The target was holo-[acyl-carrier-protein] synthase from Gordonia, an enzyme that attaches the phosphopantetheine arm of coenzyme A to acyl carrier protein. The site was a face of its β-sheet and the exposed edge of one strand, and the binder was an 84-residue miniprotein. All structures and binding outcomes described here were computational estimates, and none was measured.

Target sequence: MRISVGCDLIDVADVAESIDTFGDRYLHRVYTEQEVAACEGSAFAERLAARFAAKEAVIKALGMVDVPTPLREIEVVSRAGVPSVVLSGGVARWADACGWSGSSVSLSHTGSQAMAVVMGFVRE

Starting binder: RRRAELSPEELYAEVHERLKEVMDRFLRGELKSISELLRELVEVLRAALEQAGAEEAEAEIVFSDPDGNEEPVPLVVESADDDQ

In silico complex, binder last:
């Protein structure tokens, strides 16, 4: 078994500014409806920023750097407070071609920064 | 009698809280550098791989900050010469 790991740190302000400037257009371009709904409430921009960081971390773990990647194809879901990643479309096909059989994701944020670590399990 | 047979997914679910603790500490300013952050993350991941039965594994954490700087950080599991 091999692993692939990606980590990303971003400023919450960048996400907050995109939301303020573009509203639903930004949200629908980057996130699924389920992701937006899961983040509604307190810390909305911070929680979305953490999910953005997770999407970027997946791209890094998959080696998709410099590949145009639809971020909606990387969905962060949460069950019982435990986040996980669901891949679809071209990203899912890339992951399967790389031998990715599963992954783990961890998220964190403050009012100013958000961060994610993704570990992908690679079949040999 | 089902010990030491955890799948990678089960093991990583157990380490999720440890990874989150490290990231929370960094974001609160308790770890003062990206190097400290990455070392702590590597230690959690290394322990997880050892618990999953990996004797030696090599990986790399690809990290970037808001300015887009990227720094690969090696993740090495070493247990052949353990003098704990």
């Amino acid at each position: 078994m091999r692993i692939s790991v990606g980590c990303d740190l971003i400023d919450v302000a960048d996400v907050a500014e995109s939301i303020d400037t573009f509203g639903d257009r930004y949200l629908h371009r980057v996130y699924t409806e389920q992701e937006v709904a899961a983040c509604e409430g307190s810390a909305f921009a911070e929680r979305l920023a953490a999910r953005f960081a997770a999407k970027e971390a997946v791209i890094k773990a998959l080696g998709m750097v410099d590949v145009p990647t639809p971020l909606r194809e990387i969905e962060v879901v949460s069950r019982a407070g435990v986040p996980s990643v669901v891949l679809s479309g071209g990203v899912a096909r890339w992951a399967d071609a790389c031998g990715w059989s599963g992954s783990s994701v961890s998220l964190s944020h403050t009012g100013s920064q958000a961060m994610a670590v993704v570990m992908g399990f690679v079949r040999e | 009698r089902r010990r030491a047979e955890l799948s990678p997914e089960e093991l990583y679910a157990e380490v999720h809280e440890r990874l989150k603790e490290v990231m929370d500490r960094f974001l609160r300013g308790e770890l003062k550098s990206i190097s400290e952050l990455l070392r702590e993350l590597v230690e959690v991941l290394r322990a997880a791989l050892e618990q999953a039965g990996a004797e030696e594994a090599e990986a790399e954490i690809v990290f970037s900050d808001p300015d887009g700087n990227e720094e690969p950080v090696p993740l090495v599991v070493e247990s052949a010469d353990d003098d704990q």

In the starting model, the binder's first helix lay across the target strand running from S104 to H109. Its second helix covered target V5, M115, V117 and M119, and its first strand paired with the target's backbone at V5, C7 and L9. Each step was built on the best design so far, the incumbent, and compared with it.

Step 1 introduced L27I/L75Q, and predicted affinity fell. Binder L27 had rested against target S108, H109 and T110, whereas L75 had no regular contact with the target. The variant could not be placed reliably. Isoleucine branches closer to the backbone and may have fitted this patch less well, though the glutamine could also have disturbed the binder's fold.

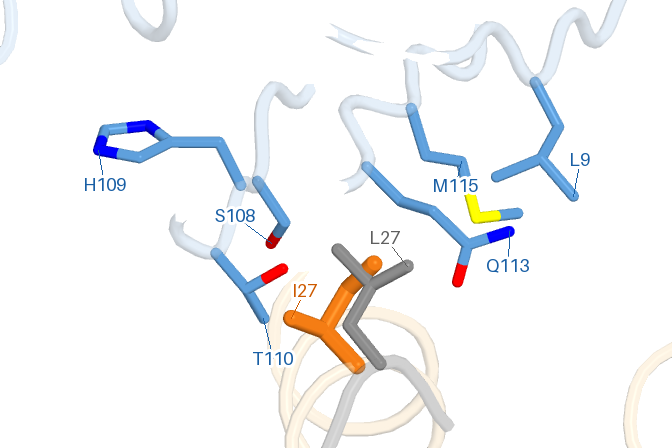
L27I beside target S108, H109, T110 and M115, with the old side chain in gray, the new one in orange and target residues in blue. Only one of the repeated predictions is pictured each time, with dashes for its possible hydrogen bonds; the text counts only contacts that most of the models share.

Y12P/S64Y, in step 2, was predicted to destabilize the complex. Binder Y12 had covered target S104, M119 and F121, while S64 paired with the backbone of target C7 and L9 and hydrogen-bonded to D8 and K60. No dependable binding mode emerged. Proline tends to disrupt a helix, and tyrosine was probably too long to reproduce the serine's close polar contacts.

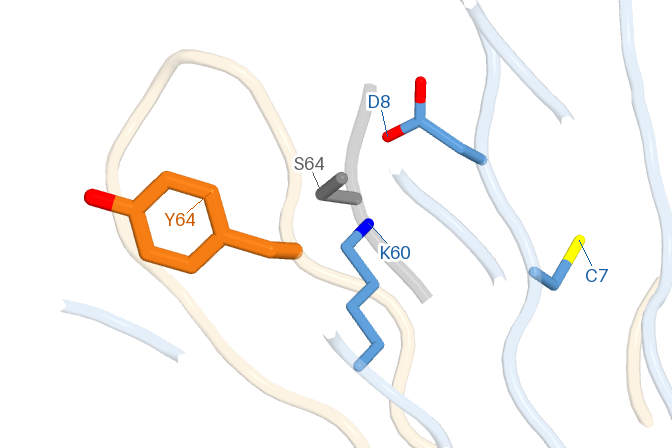
S64Y with target C7, D8 and K60.

In step 3, H16W/M23G was expected to reduce affinity. Binder H16 had touched target P83 and hydrogen-bonded to S106 and the V105 backbone, and M23 had spanned target S106 to S108 and M115 to V117. The variant's placement was uncertain. Glycine would leave that broad patch uncovered, and tryptophan might crowd the histidine's polar site.

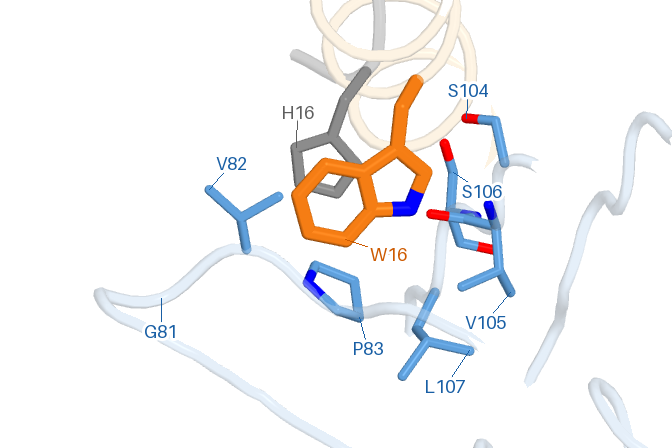
H16W, laid onto the earlier design's pose, near target P83, V105 and S106.

Predicted affinity rose with M23L/L45I in step 4, and this design became the incumbent. Binder L23 kept the methionine's target partners, and I45 still lay against target V5 and M119. Binder L11, Y12 and V15 gained contacts with target F121, S103 and S104, respectively, while a few others were lost, including binder F26 with target L9. The pair may have seated the helices better, but neither mutation could be credited alone.

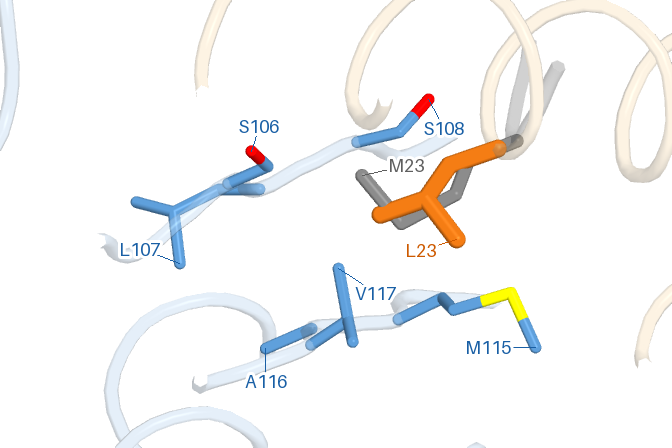
M23L against target S106, L107, S108, M115, A116 and V117.

Step 5 tried L23N/E58H/I61L, and the predicted effect was negative. Binder L23 had sat in the middle of the sheet face, I61 had touched target V5, and E58 had only grazed target R2 and I3. The model settled on no clear arrangement. Burying asparagine's polar amide against target M115 and V117 was a plausible cost, although the strand mutations may have contributed.

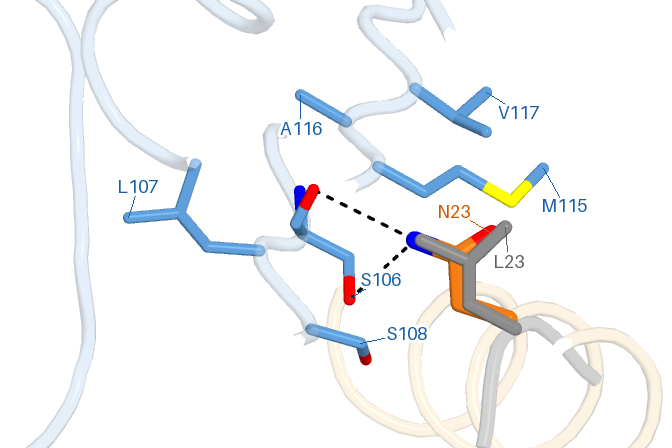
L23N with target S106, S108, M115 and V117.

With L27H/E56I in step 6, predicted affinity fell sharply. In the incumbent, binder L27 reached target Q113 and M115 as well as S108 to T110, while E56 only brushed target M1. The variant had no trustworthy placement. Since L27 held far more of the interface, its replacement by a flat, polar ring was the likelier cause.

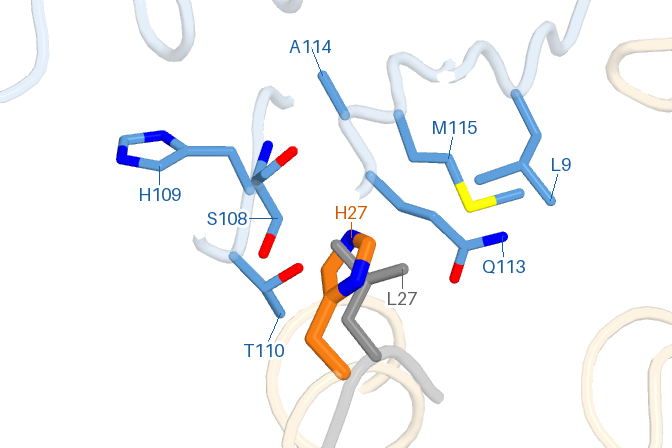
L27H among target S108, H109, T110, Q113 and M115.

A57L/F63A, in step 7, was expected to reduce affinity. Binder A57 had been at the fringe near target M1, but the F63 ring had covered target C7, L9 and M115. How the variant would sit was unresolved. Alanine probably left a gap in this hydrophobic patch beside the paired strands.

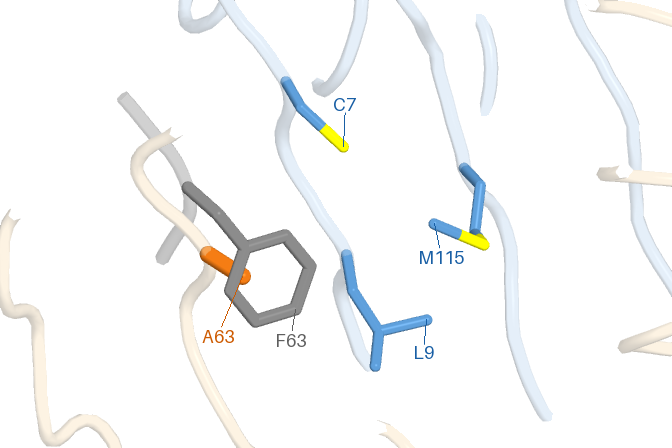
F63A next to target C7, L9 and M115.

Step 8, L23F/P66D, was predicted to destabilize the complex severely. Binder L23 had fitted between the helix and the target sheet, and P66 had lain against target L9, I10 and D11. No reliable complex was obtained. A rigid phenyl ring may have been too bulky for the first site, and aspartate at the second would bring a negative charge close to target D11.

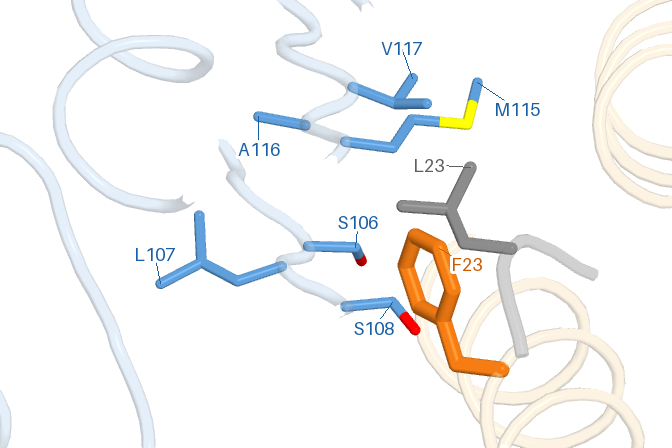
L23F over target S106, S108, M115 and V117.

The predicted effect of L11M/I45L in step 9 was negative. Binder M11 still touched target F121, and L45, the starting residue restored, still touched target V5 and M119. Only the contact between binder F63 and target M115 disappeared. The result was consistent with a preference for isoleucine at position 45, but M11 confounded the comparison and the contacts explained little.

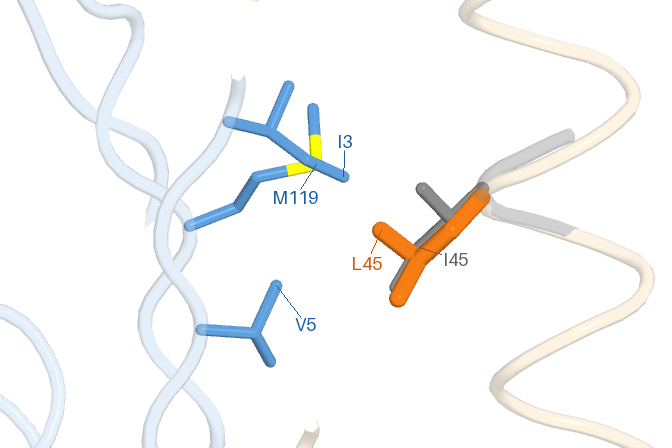
I45L with target I3, V5 and M119.

In step 10, V15D/I45F lowered predicted affinity. Binder V15 had leaned on target S104 and M119, and I45 on V5 and M119, so both mutations bordered the same methionine. The variant's position remained in doubt. A partly buried carboxylate would be costly there, and the larger phenylalanine may have added strain.

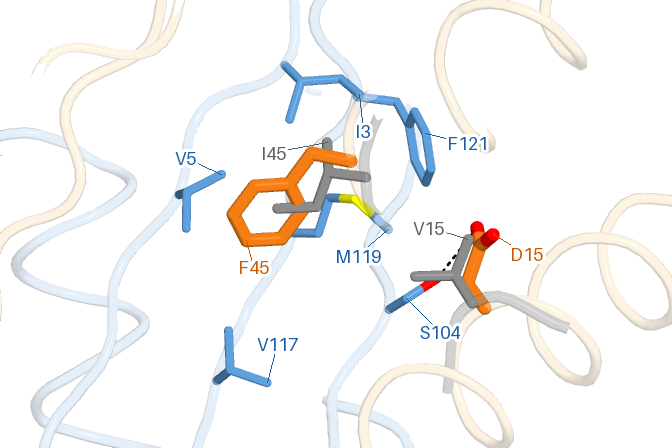
I45F and V15D around target V5, S104 and M119.

Step 11 made A59L/F63M, which was expected to reduce affinity. Binder L59 touched target V5 where alanine had touched I3, and M63 kept target C7 and M115 but lost L9. The first helix also gave up contacts with target S104 and the hydrogen bond from binder K20 to the target L107 backbone. Methionine may have been a poorer cover than an aromatic ring, or the longer leucine may have shifted the packing.

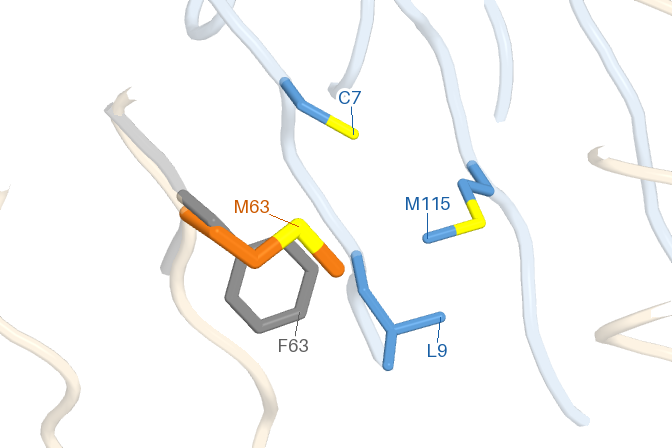
F63M beside target C7, L9 and M115.

Predicted affinity fell with H16Y/I45F/E58D in step 12. Binder Y16 reached target V82 and hydrogen-bonded to the G81 backbone, but lost the histidine's side-chain hydrogen bonds to target V105 and S106. Binder F45 added a contact with target I3, D58 stayed marginal, and the bond from K20 to target L107 vanished. The new contacts apparently did not compensate, suggesting that the compact histidine suited this polar spot better.

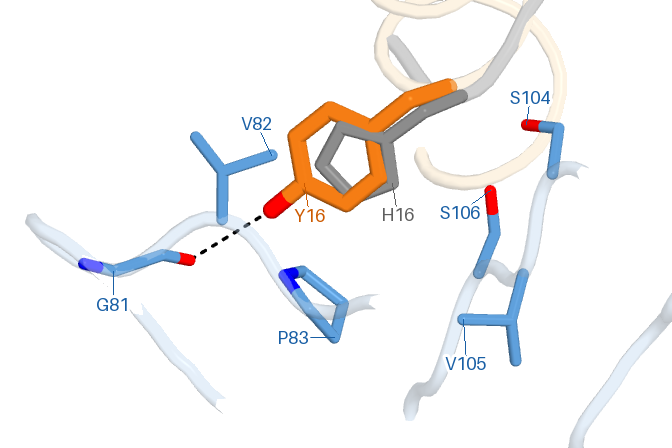
H16Y near target G81, V82, P83, V105 and S106.

H16W/E58Q, in step 13, had a strongly negative predicted effect. Binder H16 had been hydrogen-bonded along target S104 to S106, whereas E58 had hardly met the target. As in step 3, the tryptophan variant could not be positioned with confidence. This time position 23 was intact, strengthening the inference that a large ring at position 16 was unfavorable.

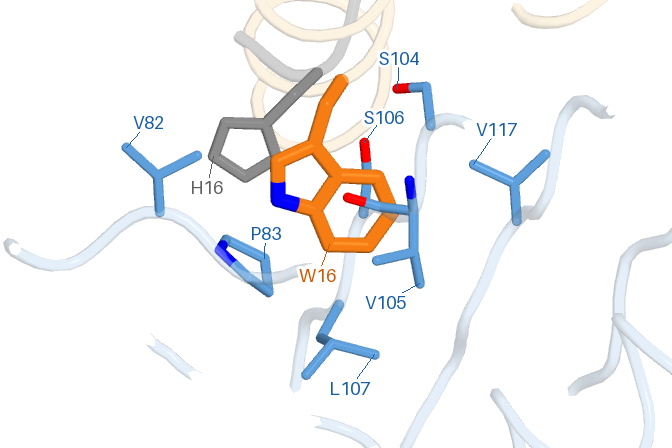
H16W, superimposed on the earlier design's pose, with target P83, S104, V105 and S106.

Step 14 combined V62P/S64L and was predicted to destabilize the complex greatly. Binder V62 and S64 had made backbone hydrogen bonds to target V5, C7 and L9, joining the two proteins' strands. No convincing arrangement remained. Proline lacks the amide hydrogen needed for such pairing, and leucine cannot replace the serine's hydrogen bonds to target D8 and K60, so both probably did harm.

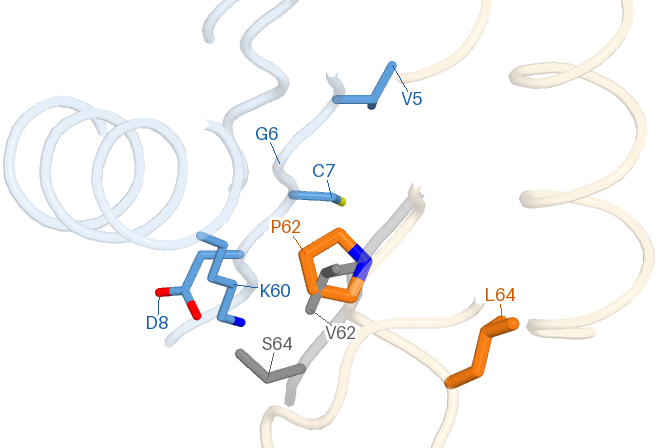
V62P and S64L along target V5, G6, C7, D8 and K60.

In step 15, Y12P/L27S was expected to reduce affinity. Binder Y12 had covered target G102, S103 and F121, but proline made no lasting contact. Binder S27 hydrogen-bonded to target S108 in place of leucine's broad packing, and V15 and H16 lost contacts with target S104. The new hydrogen bond seemed a poor exchange for coverage at both ends of the helix.

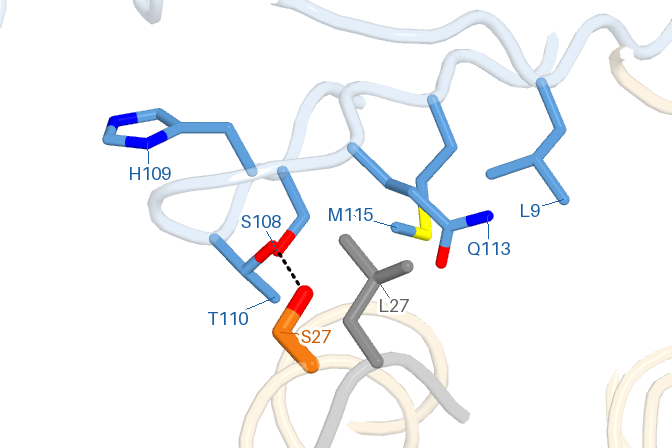
L27S with target S108, H109, T110, Q113 and M115.

Predicted affinity rose sharply with A59V/F63Y in step 16, giving a new incumbent. Binder V59 stayed on target I3, while Y63 kept C7 but no longer packed against L9 or M115. Binder Y12 gained contacts with target M119 and G120 and a hydrogen bond to the F121 backbone, although the helix lost the same S104 and L107 contacts as in step 11. Valine favors strands and tyrosine preserved an aromatic ring, which may have helped, but the local contacts did not account for so large a gain.

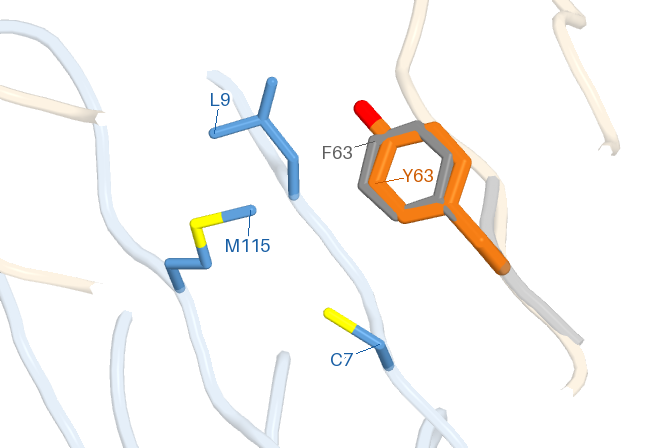
F63Y beside target C7, L9 and M115.

Step 17 introduced L23A/E58R/Y63I, and the predicted effect was strongly negative. Binder A23 only skimmed the patch that leucine had filled, and I63 left target C7 and scarcely reached L9. Binder R58 kept the backbone pairing that E58 had by then formed with target I3, while Y12 lost contacts with target G102, S104 and M119. Shrinking the side chains at positions 23 and 63 probably hollowed out the interface.

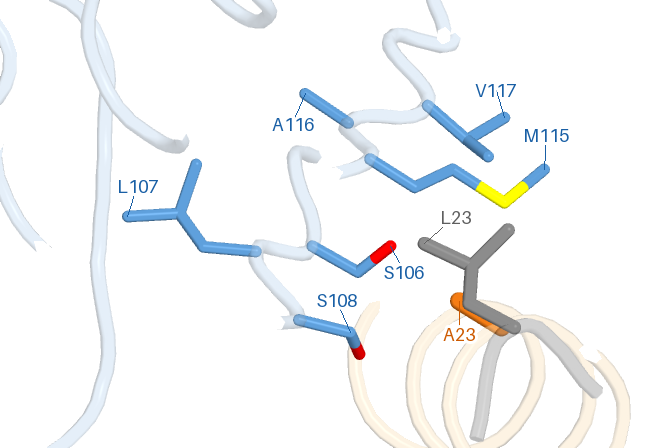
L23A over target S106, S108, M115 and V117.

L19K/L23I/P72R, in step 18, was expected to enhance affinity and became the incumbent. Binder K19 retained leucine's contacts with target V117 and M119, extended over S104 to S106, and hydrogen-bonded to both serines. Lysine plausibly suited this boundary because its hydrocarbon stem could cover nonpolar residues while its amine reached the hydroxyls. Binder I23 kept the leucine's partners except target L107, and R72 had no persistent target contact. Binder V44 and A57 picked up target M119 and M1, while L11 lost F121. The separate contributions of the mutations were not resolved.

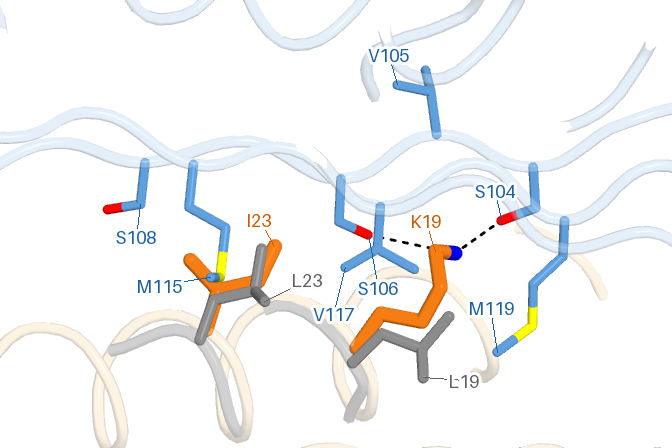
L23I and L19K against target S104, S106, S108, M115, V117 and M119.

The design from step 18 was the best overall, carrying L19K/M23I/L45I/A59V/F63Y/P72R relative to the start. Its predicted affinity was far higher than that of the starting binder, and its interface was modelled with confidence.

Final binder: RRRAELSPEELYAEVHERKKEVIDRFLRGELKSISELLRELVEVIRAALEQAGAEEAEVEIVYSDPDGNEERVPLVVESADDDQ

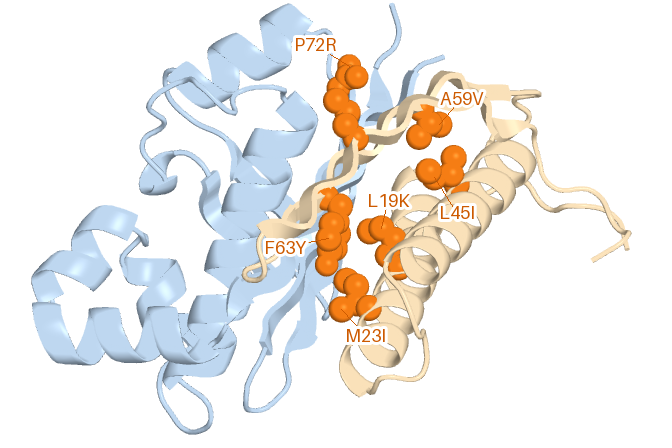
The whole final complex, with the target in pale blue, the binder in pale orange and the side chains that differ from the start as orange spheres.

The predictions favored a binder that paired with the target's edge strand while covering the sheet face with helices. Binder E58, E60, V62 and S64 supplied backbone hydrogen bonds along target M1 to L9. The favored strand had a small hydroxyl at position 64 for target D8 and K60, an aromatic ring at 63 over target C7, valine at 59, and the following P66 against target L9 to D11.

On the face, the predictions favored medium-sized hydrophobic side chains: leucine or isoleucine at binder position 23 over target M115 and V117, leucine at 27 near target S108 to T110, and isoleucine at 45 by target M119. The serine-rich stretch was best matched by binder H16 and K19, which combined packing with hydrogen bonds, while Y12 covered target F121.

Designs fared worse with proline at binder position 12 or 62, larger rings at 16, tiny, polar or aromatic residues at 23, isoleucine, histidine or serine at 27, phenylalanine at 45, nonaromatic residues at 63, bulky residues at 64, or aspartate at 15 or 66. Because every mutation was tested alongside others, these were inferred preferences, best supported where several variants at one position agreed.